Nanobody mutations against an ASCH domain-containing protein

A helical tyrosine, with a glycine on one side and an acidic stretch on the other, marks this site on an ASCH domain-containing protein from Candidatus Saccharibacteria. The binder is a nanobody, numbered sequentially rather than by an antibody scheme. Every structure and outcome here is computed, not measured.

Target sequence: MSQIRILMSIQTRYAKKIFCGEKQWEFRKSLPRHSKDDELTVVVYSSGGDRAVIGEFRVGRVMRCPLDELMRLTGYDADEQAVQWFSRYYAGRKQCGALEILAPVRYDQPISLARLRQSMPAFRPPQNFRYIWPSSELAALLNGISVMRPDTPPKPLKYRR

Starting nanobody: QVQLQESGGGLVQAGGSLRLSCAASGTTSTPAVMGWYRQAPGKERELVAGITSDGTTRYADSVKSRFTISRDNAKNTVYLQMNSLKPEDTAVYYCAARLWGIYGINYWGQGTQVTVSS

Folding the sequences together gives this model.
Amino acid sequence: MSQIRILMSIQTRYAKKIFCGEKQWEFRKSLPRHSKDDELTVVVYSSGGDRAVIGEFRVGRVMRCPLDELMRLTGYDADEQAVQWFSRYYAGRKQCGALEILAPVRYDQPISLARLRQSMPAFRPPQNFRYIWPSSELAALLNGISVMRPDTPPKPLKYRR
Amino acid sequence: QVQLQESGGGLVQAGGSLRLSCAASGTTSTPAVMGWYRQAPGKERELVAGITSDGTTRYADSVKSRFTISRDNAKNTVYLQMNSLKPEDTAVYYCAARLWGIYGINYWGQGTQVTVSS
């Protein structure tokens, strides 16, 4: 089993929904490769307004399936407007991707693009996503920051004996 | 936290009727979309019917004309009137609600069993 971190660009308006707990799925035209046993974490670069790395989430279920199956499994086919929006977004793709968002955590201090470039002058936000190697400068920067703690105690894992 | 509670399931003979209800609690917001899904043994979950807060409805082809979805926005409650029931309507029926348009979380109920005998 591997711990995999992915840097992913997400528009600020959707990133806000992730970190306030109001977004369950990150819908993507393409997804990172992983084994079913891998633990996947998405580090969010908030594009547009924030222009910063602002937090992370663990990935639960990963969907790669035709659009009708994706909509049925996620429950977004109950209204015609959502069906039409997803049809335009995926535009004829045979396989449609979604990442389940678990345990979103906002960092206490976001890492601005300017600060990223101070450490990594050639840094460019990913157009879609990029793997974060454990030995990378980005990983080192992330390992040194604090995360916001929830006000409530952590819940026990469902599968604890 | 938002919770959904279904009621109204049970055993009914073919040709009969049932009315399902589902109340959303733990929010003061009117859900943008509410709906019903069902899952029969050995089958995947499927949409039965959905309704937006402005009253626009959507039905699976298999239940069109027999089932009617409605909602009471003041009570955050959705209803499914199921008429002319058939054995193939036998399933666990799940309520679903989404608070915001295409970006929101779908909340799910625990399900209620509907069994239609021949």

That tyrosine is the target's Tyr76. The nanobody's CDR3 loop initially lies against it, reaching the target's Glu22 to Gln24 loop and the aromatic Trp85 and Phe86. CDR1, CDR2 and the framework cover the target's Gly75 and Asp77 to Glu80. Each trial mutates the running best, initially the starting nanobody, and is compared with it.

Problem 1. How does V33N/R58S/Y103Q affect the thermodynamic favourability of binding?

Solution. Predicted favourability drops sharply, and no reliable pose emerges. In the starting nanobody, Val33 of CDR1 rests on target Ala78 and Asp79, Arg58 of CDR2 forms a salt bridge with target Glu80, and Tyr103 of CDR3 hydrogen-bonds to target Tyr14. The polar replacements give up hydrophobic surface, charge and a ring together, so none can be singled out.

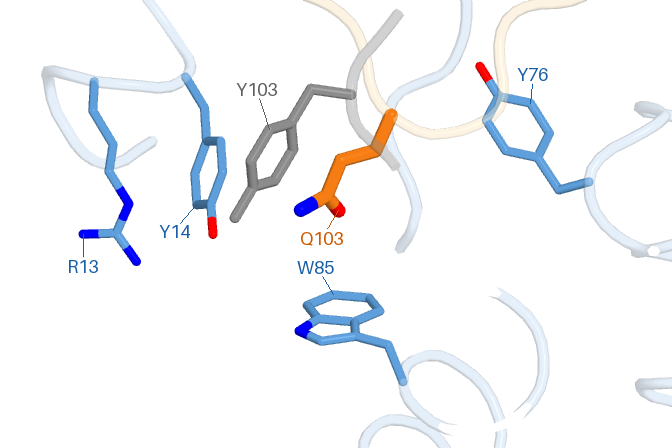
Y103Q laid onto the earlier pose near target Arg13, Tyr14, Tyr76 and Trp85, with the old side chain gray, the new one orange and target residues blue. These views use one predicted model apiece and draw its polar contacts as dashes; the text follows the consensus of the predictions, so the two can differ.

Problem 2. How does G104T/N106R alter recognition of the target?

Solution. Predicted recognition becomes far worse, with no dependable model of the complex. In CDR3, the Gly104 backbone hydrogen-bonds to target Tyr76, and Asn106 to the backbone of target Thr74 and Gly75. A branched threonine and a long arginine may not fit so close an approach.

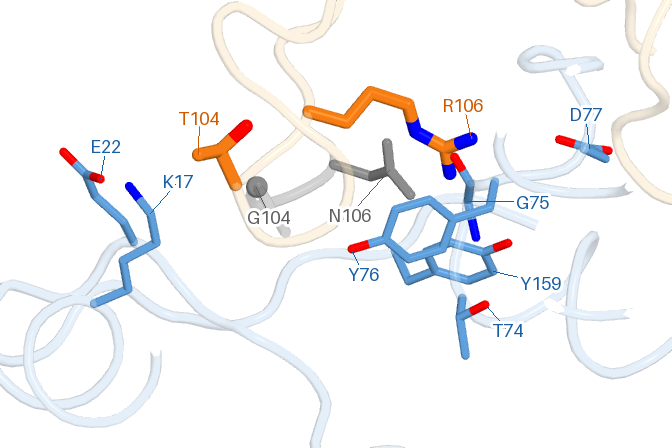
G104T/N106R with target Glu22, Thr74, Gly75 and Tyr76.

Problem 3. Is V33F/G50N a gain-of-affinity change?

Solution. No, predicted affinity falls steeply and the pose becomes uncertain. The nanobody's Val33 sits on target Ala78 and Asp79, while Gly50 of CDR2 only grazes Ala78. Both mutations add bulk over the same small residue, which suggests crowding.

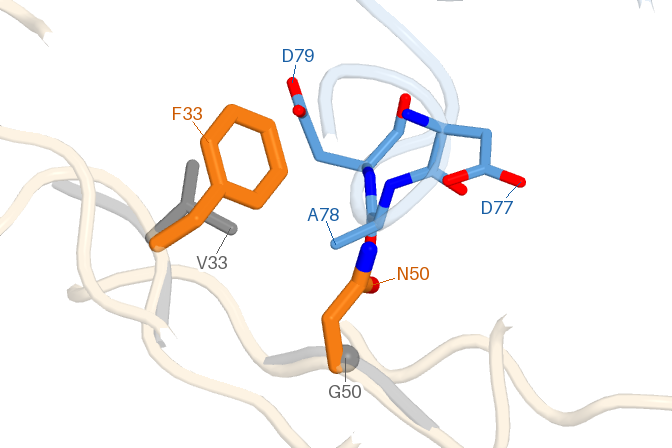
V33F/G50N laid onto the earlier pose beside target Asp77, Ala78 and Asp79.

Problem 4. Which binds more strongly, V33Y/I51V/R98Q or the running best?

Solution. The running best, by a wide predicted margin; the variant cannot be placed reliably. Arg98 of CDR3 lies against target Tyr76 and pairs with target Asp79, a salt bridge that neutral glutamine cannot make. Tyrosine may also crowd target Ala78, which the nanobody's Ile51 scarcely reaches.

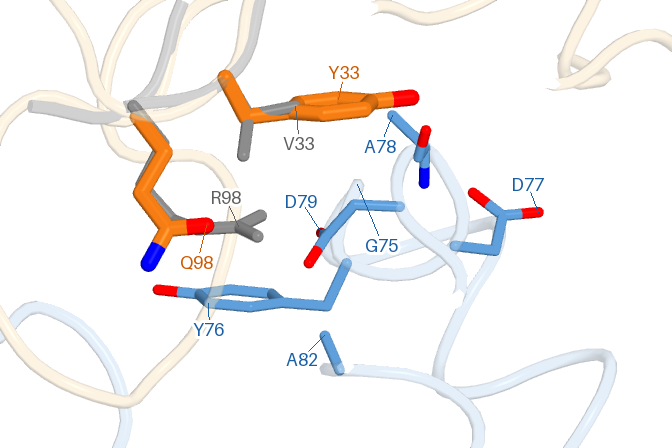
R98Q and V33Y laid onto the earlier pose near target Tyr76, Ala78 and Asp79.

Problem 5. What affinity change is expected for G50Q/R58M/G104V?

Solution. A large predicted decrease, with no trustworthy pose. Methionine can reproduce neither the salt bridge from the nanobody's Arg58 to target Glu80 nor its hydrogen bond to the target Asp77 backbone. The glycines facing target Ala78 and Tyr76 also acquire side chains, so several causes are plausible.

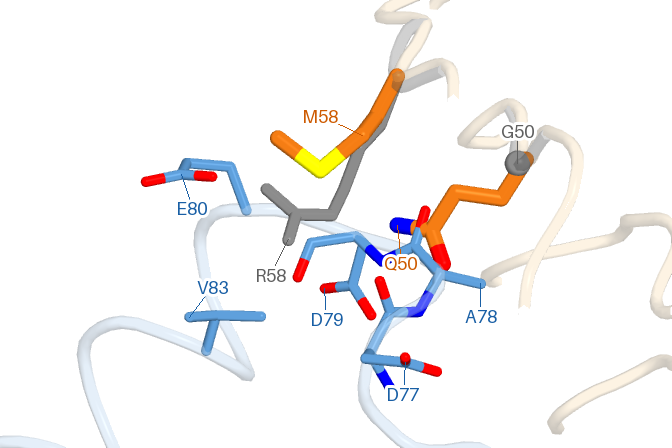
R58M and G50Q laid onto the earlier pose near target Asp77, Ala78 and Glu80.

Problem 6. What does G50A/I105R do to the favourability of binding?

Solution. Predicted favourability is about the same, and the running best stays. The nanobody's Ala50 now packs against target Ala78, but its Val33 loses that contact. In CDR3, Ile105 lies along target Glu22, Lys23 and Gln24; arginine gives up Lys23 but hydrogen-bonds to the backbone of target Gly21 and Glu22. Gains and losses may cancel.

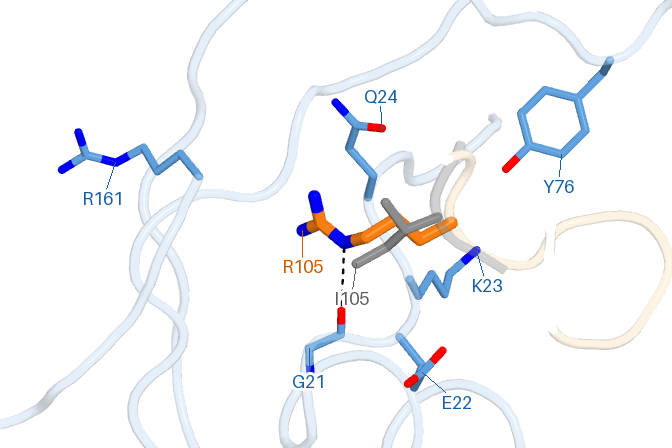
I105R beside the target loop from Gly21 to Gln24.

Problem 7. How does recognition respond to R98T/G104V/N106Y?

Solution. It worsens greatly in the prediction, leaving no convincing complex. The nanobody's Arg98, Gly104 and Asn106 all touch target Tyr76. Threonine removes the charge that pairs with target Asp79, while valine and tyrosine add bulk, probably disrupting the fit around the ring.

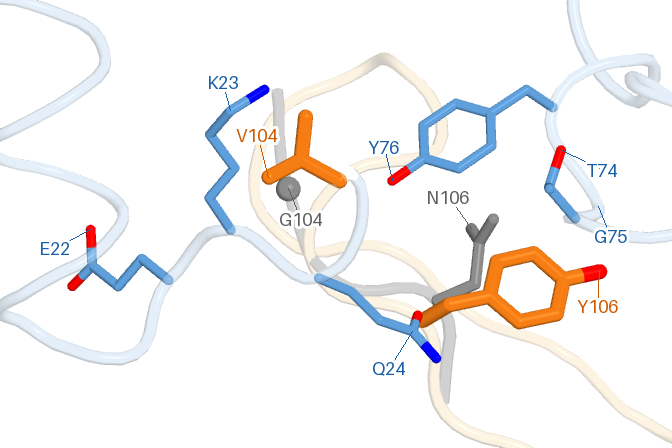
N106Y and G104V laid onto the earlier pose near target Gln24, Gly75 and Tyr76.

Problem 8. Does G50R/Y103S gain affinity?

Solution. No, predicted affinity is much lower and the pose is unresolved. Serine is probably too short to keep the contacts of the nanobody's Tyr103 with target Tyr14. Arginine might seem suited to an acidic surface, but position 50 faces target Ala78, where room appears limited.

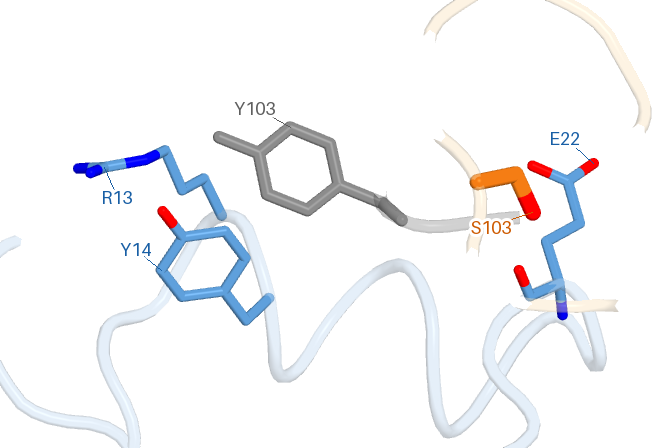
Y103S laid onto the earlier pose with target Arg13, Tyr14 and Glu22.

Problem 9. How does Y103G/I105K/N106M rank against the running best?

Solution. The variant is predicted to bind more strongly and becomes the running best. The nanobody's position 103 trades its contacts with target Tyr14 for backbone hydrogen bonds to target Gln24, Trp25 and Tyr76. Lys105 pairs backbone to backbone with target Glu22. Met106 gives up asparagine's bonds to target Thr74 and Gly75, but still packs on Gly75 and bonds through its backbone to target Gln24. In CDR2, Asp54 and Thr56 pick up target Gln81 and Glu80, respectively.

Glycine's flexibility plausibly lets CDR3 settle against the target's main chain, although the three mutations share the credit.

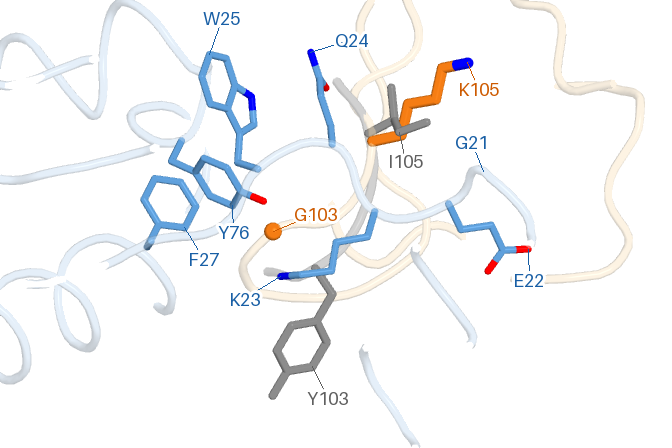
Y103G and I105K with target Glu22, Gln24, Trp25 and Tyr76.

Problem 10. What is the expected affinity change for I51L/G104K/K105T?

Solution. A steep predicted fall, without a reliable pose. The nanobody's Ile51 is marginal to the interface, but Gly104 and Lys105 bond through their backbones to target Tyr76 and Glu22. Replacing the glycine and putting a branched residue next to it may distort this segment.

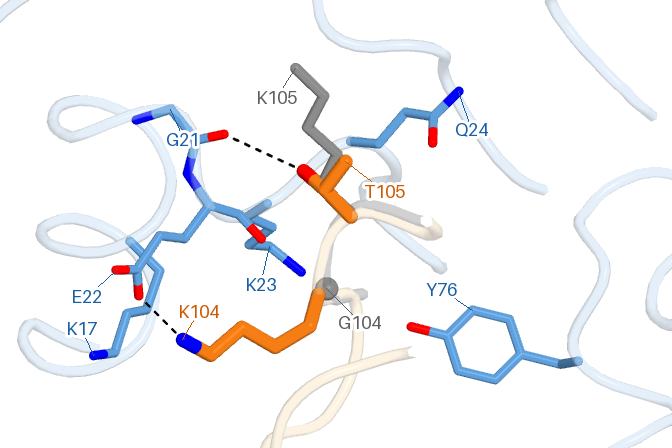
G104K and K105T near target Glu22, Lys23, Gln24 and Tyr76.

Problem 11. How is the favourability of binding affected by D54H/I102V?

Solution. It goes far down in the prediction. At position 54 of CDR2, histidine loses aspartate's hydrogen bond to target Gln81. In CDR3, Ile102 nestles among target Phe27, Tyr76, Ala82, Trp85 and Phe86; the shorter valine no longer reaches Tyr76 or Ala82. Either loss could matter, and new packing of the nanobody's Arg58 on target Glu80 does not compensate.

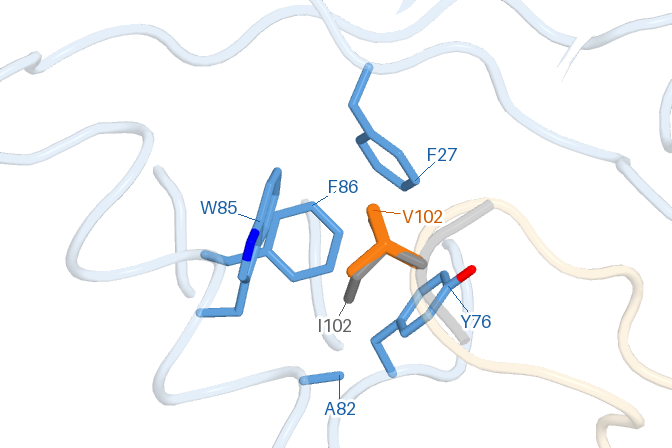
I102V among target Phe27, Tyr76, Ala82, Trp85 and Phe86.

Problem 12. How does I51M/G101N alter the way the nanobody recognises the target?

Solution. Predicted recognition improves, and this becomes the running best. Met51 in CDR2 still only brushes target Ala78, and Asn101 in CDR3 keeps glycine's backbone bond to target Tyr76, so their own contacts do not explain the gain.

The effect may be indirect. The nanobody's Arg98 exchanges its salt bridge with target Asp79 for hydrogen bonds to target Tyr76 and the Thr74 backbone. Its Arg58 gains packing on target Glu80, while its Ile102 loses contact with Tyr76.

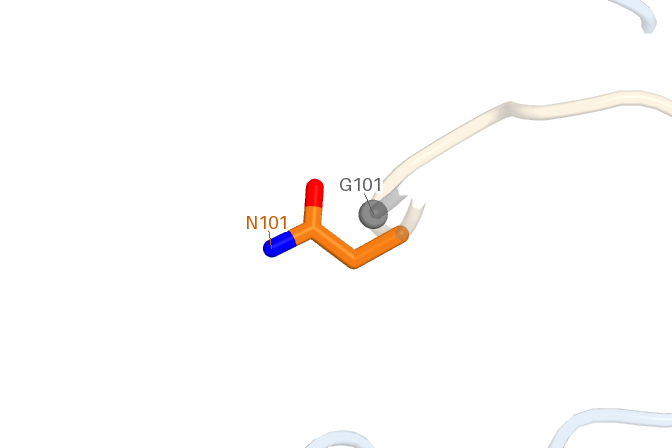
G101N, with no target residue close enough to be drawn.

Problem 13. Is T52S/R98L a gain-of-affinity change?

Solution. No, it reduces predicted affinity. The nanobody's Leu98 still packs on target Tyr76 but cannot make arginine's hydrogen bonds to that residue and target Thr74. The bond from the nanobody's Asn101 to Tyr76 also disappears. Position 52 of CDR2 hardly meets the target as threonine or serine, making R98L the likelier cause.

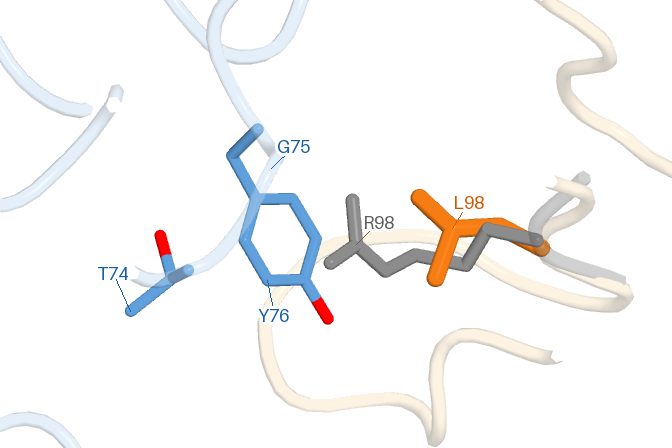
R98L beside target Thr74, Gly75 and Tyr76.

Problem 14. Which binds more strongly, R58K/G103S/G104V or the running best?

Solution. The running best is predicted to be far stronger, and the variant has no settled pose. Lysine keeps the charge with which the nanobody's Arg58 meets target Glu80. Suspicion therefore falls more on losing its Gly103 and Gly104, whose backbones engage target Gln24, Trp25 and Tyr76.

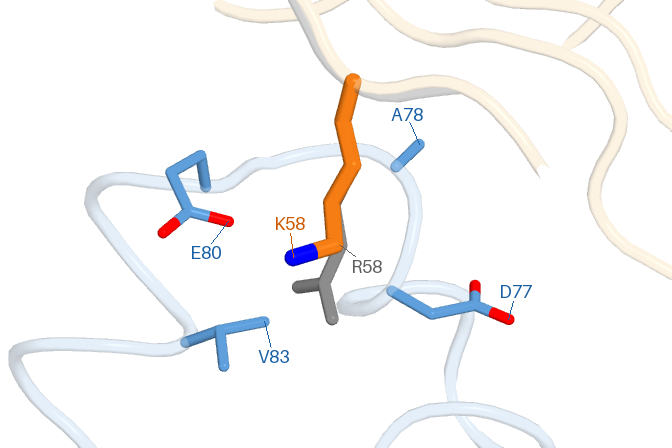
R58K laid onto the earlier pose near target Asp77, Ala78, Glu80 and Val83.

Problem 15. What affinity change is expected for T52L/N101L?

Solution. A large predicted decrease, with the complex left uncertain. The nanobody's Thr52 skims target Asp79 and Gln81, polar neighbours ill suited to leucine. Its Asn101 bonds to target Tyr76 through the backbone; glycine and asparagine both adopt turn shapes that leucine disfavours, so the loop may change shape.

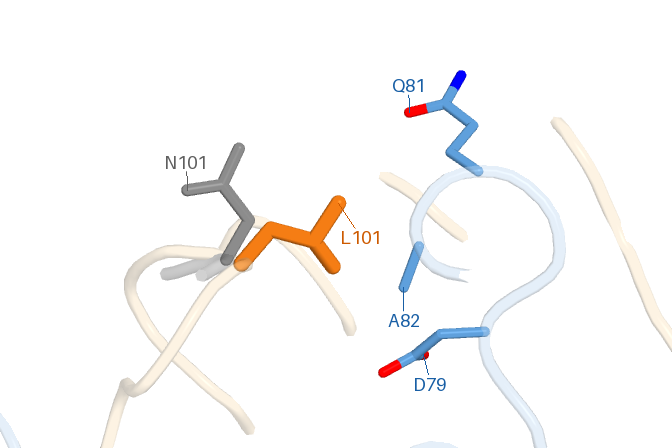
N101L near target Asp79, Gln81 and Ala82.

Problem 16. How does V33R/G50K/I102F affect the favourability of binding?

Solution. Predicted favourability plunges, and no credible pose remains. Long, charged side chains replace the nanobody's Val33 and Gly50 over target Ala78, and a rigid ring replaces its Ile102 against target Trp85 and Phe86. The chemistry looks complementary, but the extra volume may not fit.

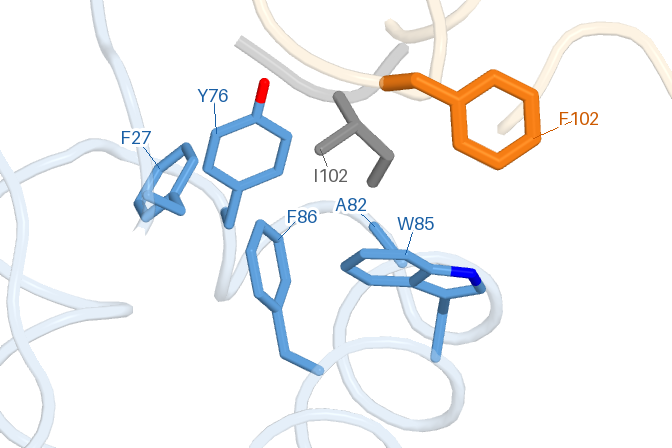
I102F laid onto the earlier pose among target Phe27, Tyr76, Trp85 and Phe86.

Problem 17. What happens to recognition with V33I/R98H/G103F?

Solution. Predicted recognition is far worse. The nanobody's Ile33 keeps target Asp79 but loses Ala78, and its His98 packs on target Tyr76 without arginine's hydrogen bonds. Phe103 reaches target Tyr14 and Trp85 but forfeits glycine's backbone bonds to target Gln24, Trp25 and Tyr76. The bonds from the nanobody's Asp54 and Asn101 go too, and the new contacts apparently cannot make up the loss.

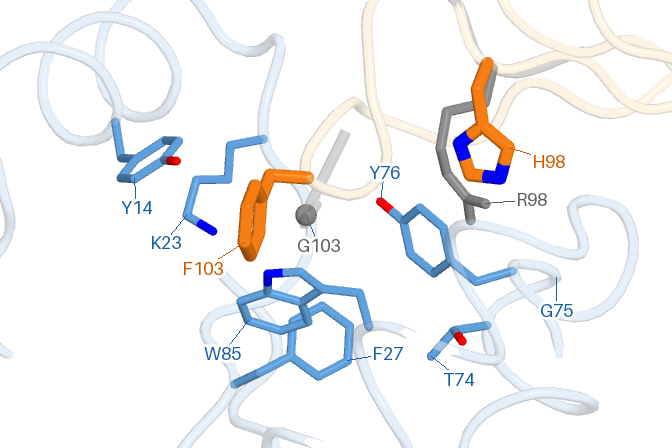
G103F and R98H with target Tyr14, Thr74, Tyr76 and Trp85.

The overall best is the design from trial 12, carrying I51M/G101N/Y103G/I105K/N106M. It is predicted to bind better than the starting nanobody, with a confidently modelled interface.

Final nanobody: QVQLQESGGGLVQAGGSLRLSCAASGTTSTPAVMGWYRQAPGKERELVAGMTSDGTTRYADSVKSRFTISRDNAKNTVYLQMNSLKPEDTAVYYCAARLWNIGGKMYWGQGTQVTVSS

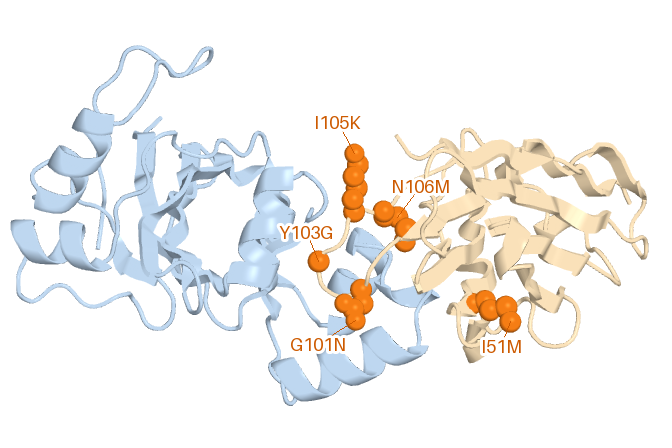
The final complex, with the target pale blue, the nanobody pale orange and side chains that differ from the start as orange spheres.

What does this target want from a binder? Every trial combines mutations, so preferences at single positions are inferences. The predictions favor a CDR3 whose backbone hydrogen-bonds to target Tyr76, Glu22, Gln24 and Trp25. That means glycine at nanobody positions 103 and 104, asparagine or glycine at 101, and a long side chain such as lysine at 105. Around this core, they favor the nanobody's Arg98 bonding to target Thr74 and Tyr76, Trp100 on target Lys17, Glu22 and Lys23, Ile102 against target Trp85 and Phe86, and Met106 over target Gly75.

Along the acidic stretch, the predictions favor the nanobody's Val33 and a glycine or alanine at 50 over target Ala78, Arg58 paired with target Glu80, and Asp54 bonded to target Gln81. Framework Tyr37 and Leu47, never varied, cover target Asp77 and Ala78. The changes to avoid are bulk at nanobody positions 33 and 50, any side chain at 104, loss of Arg98, and positive charge added without room to hold it.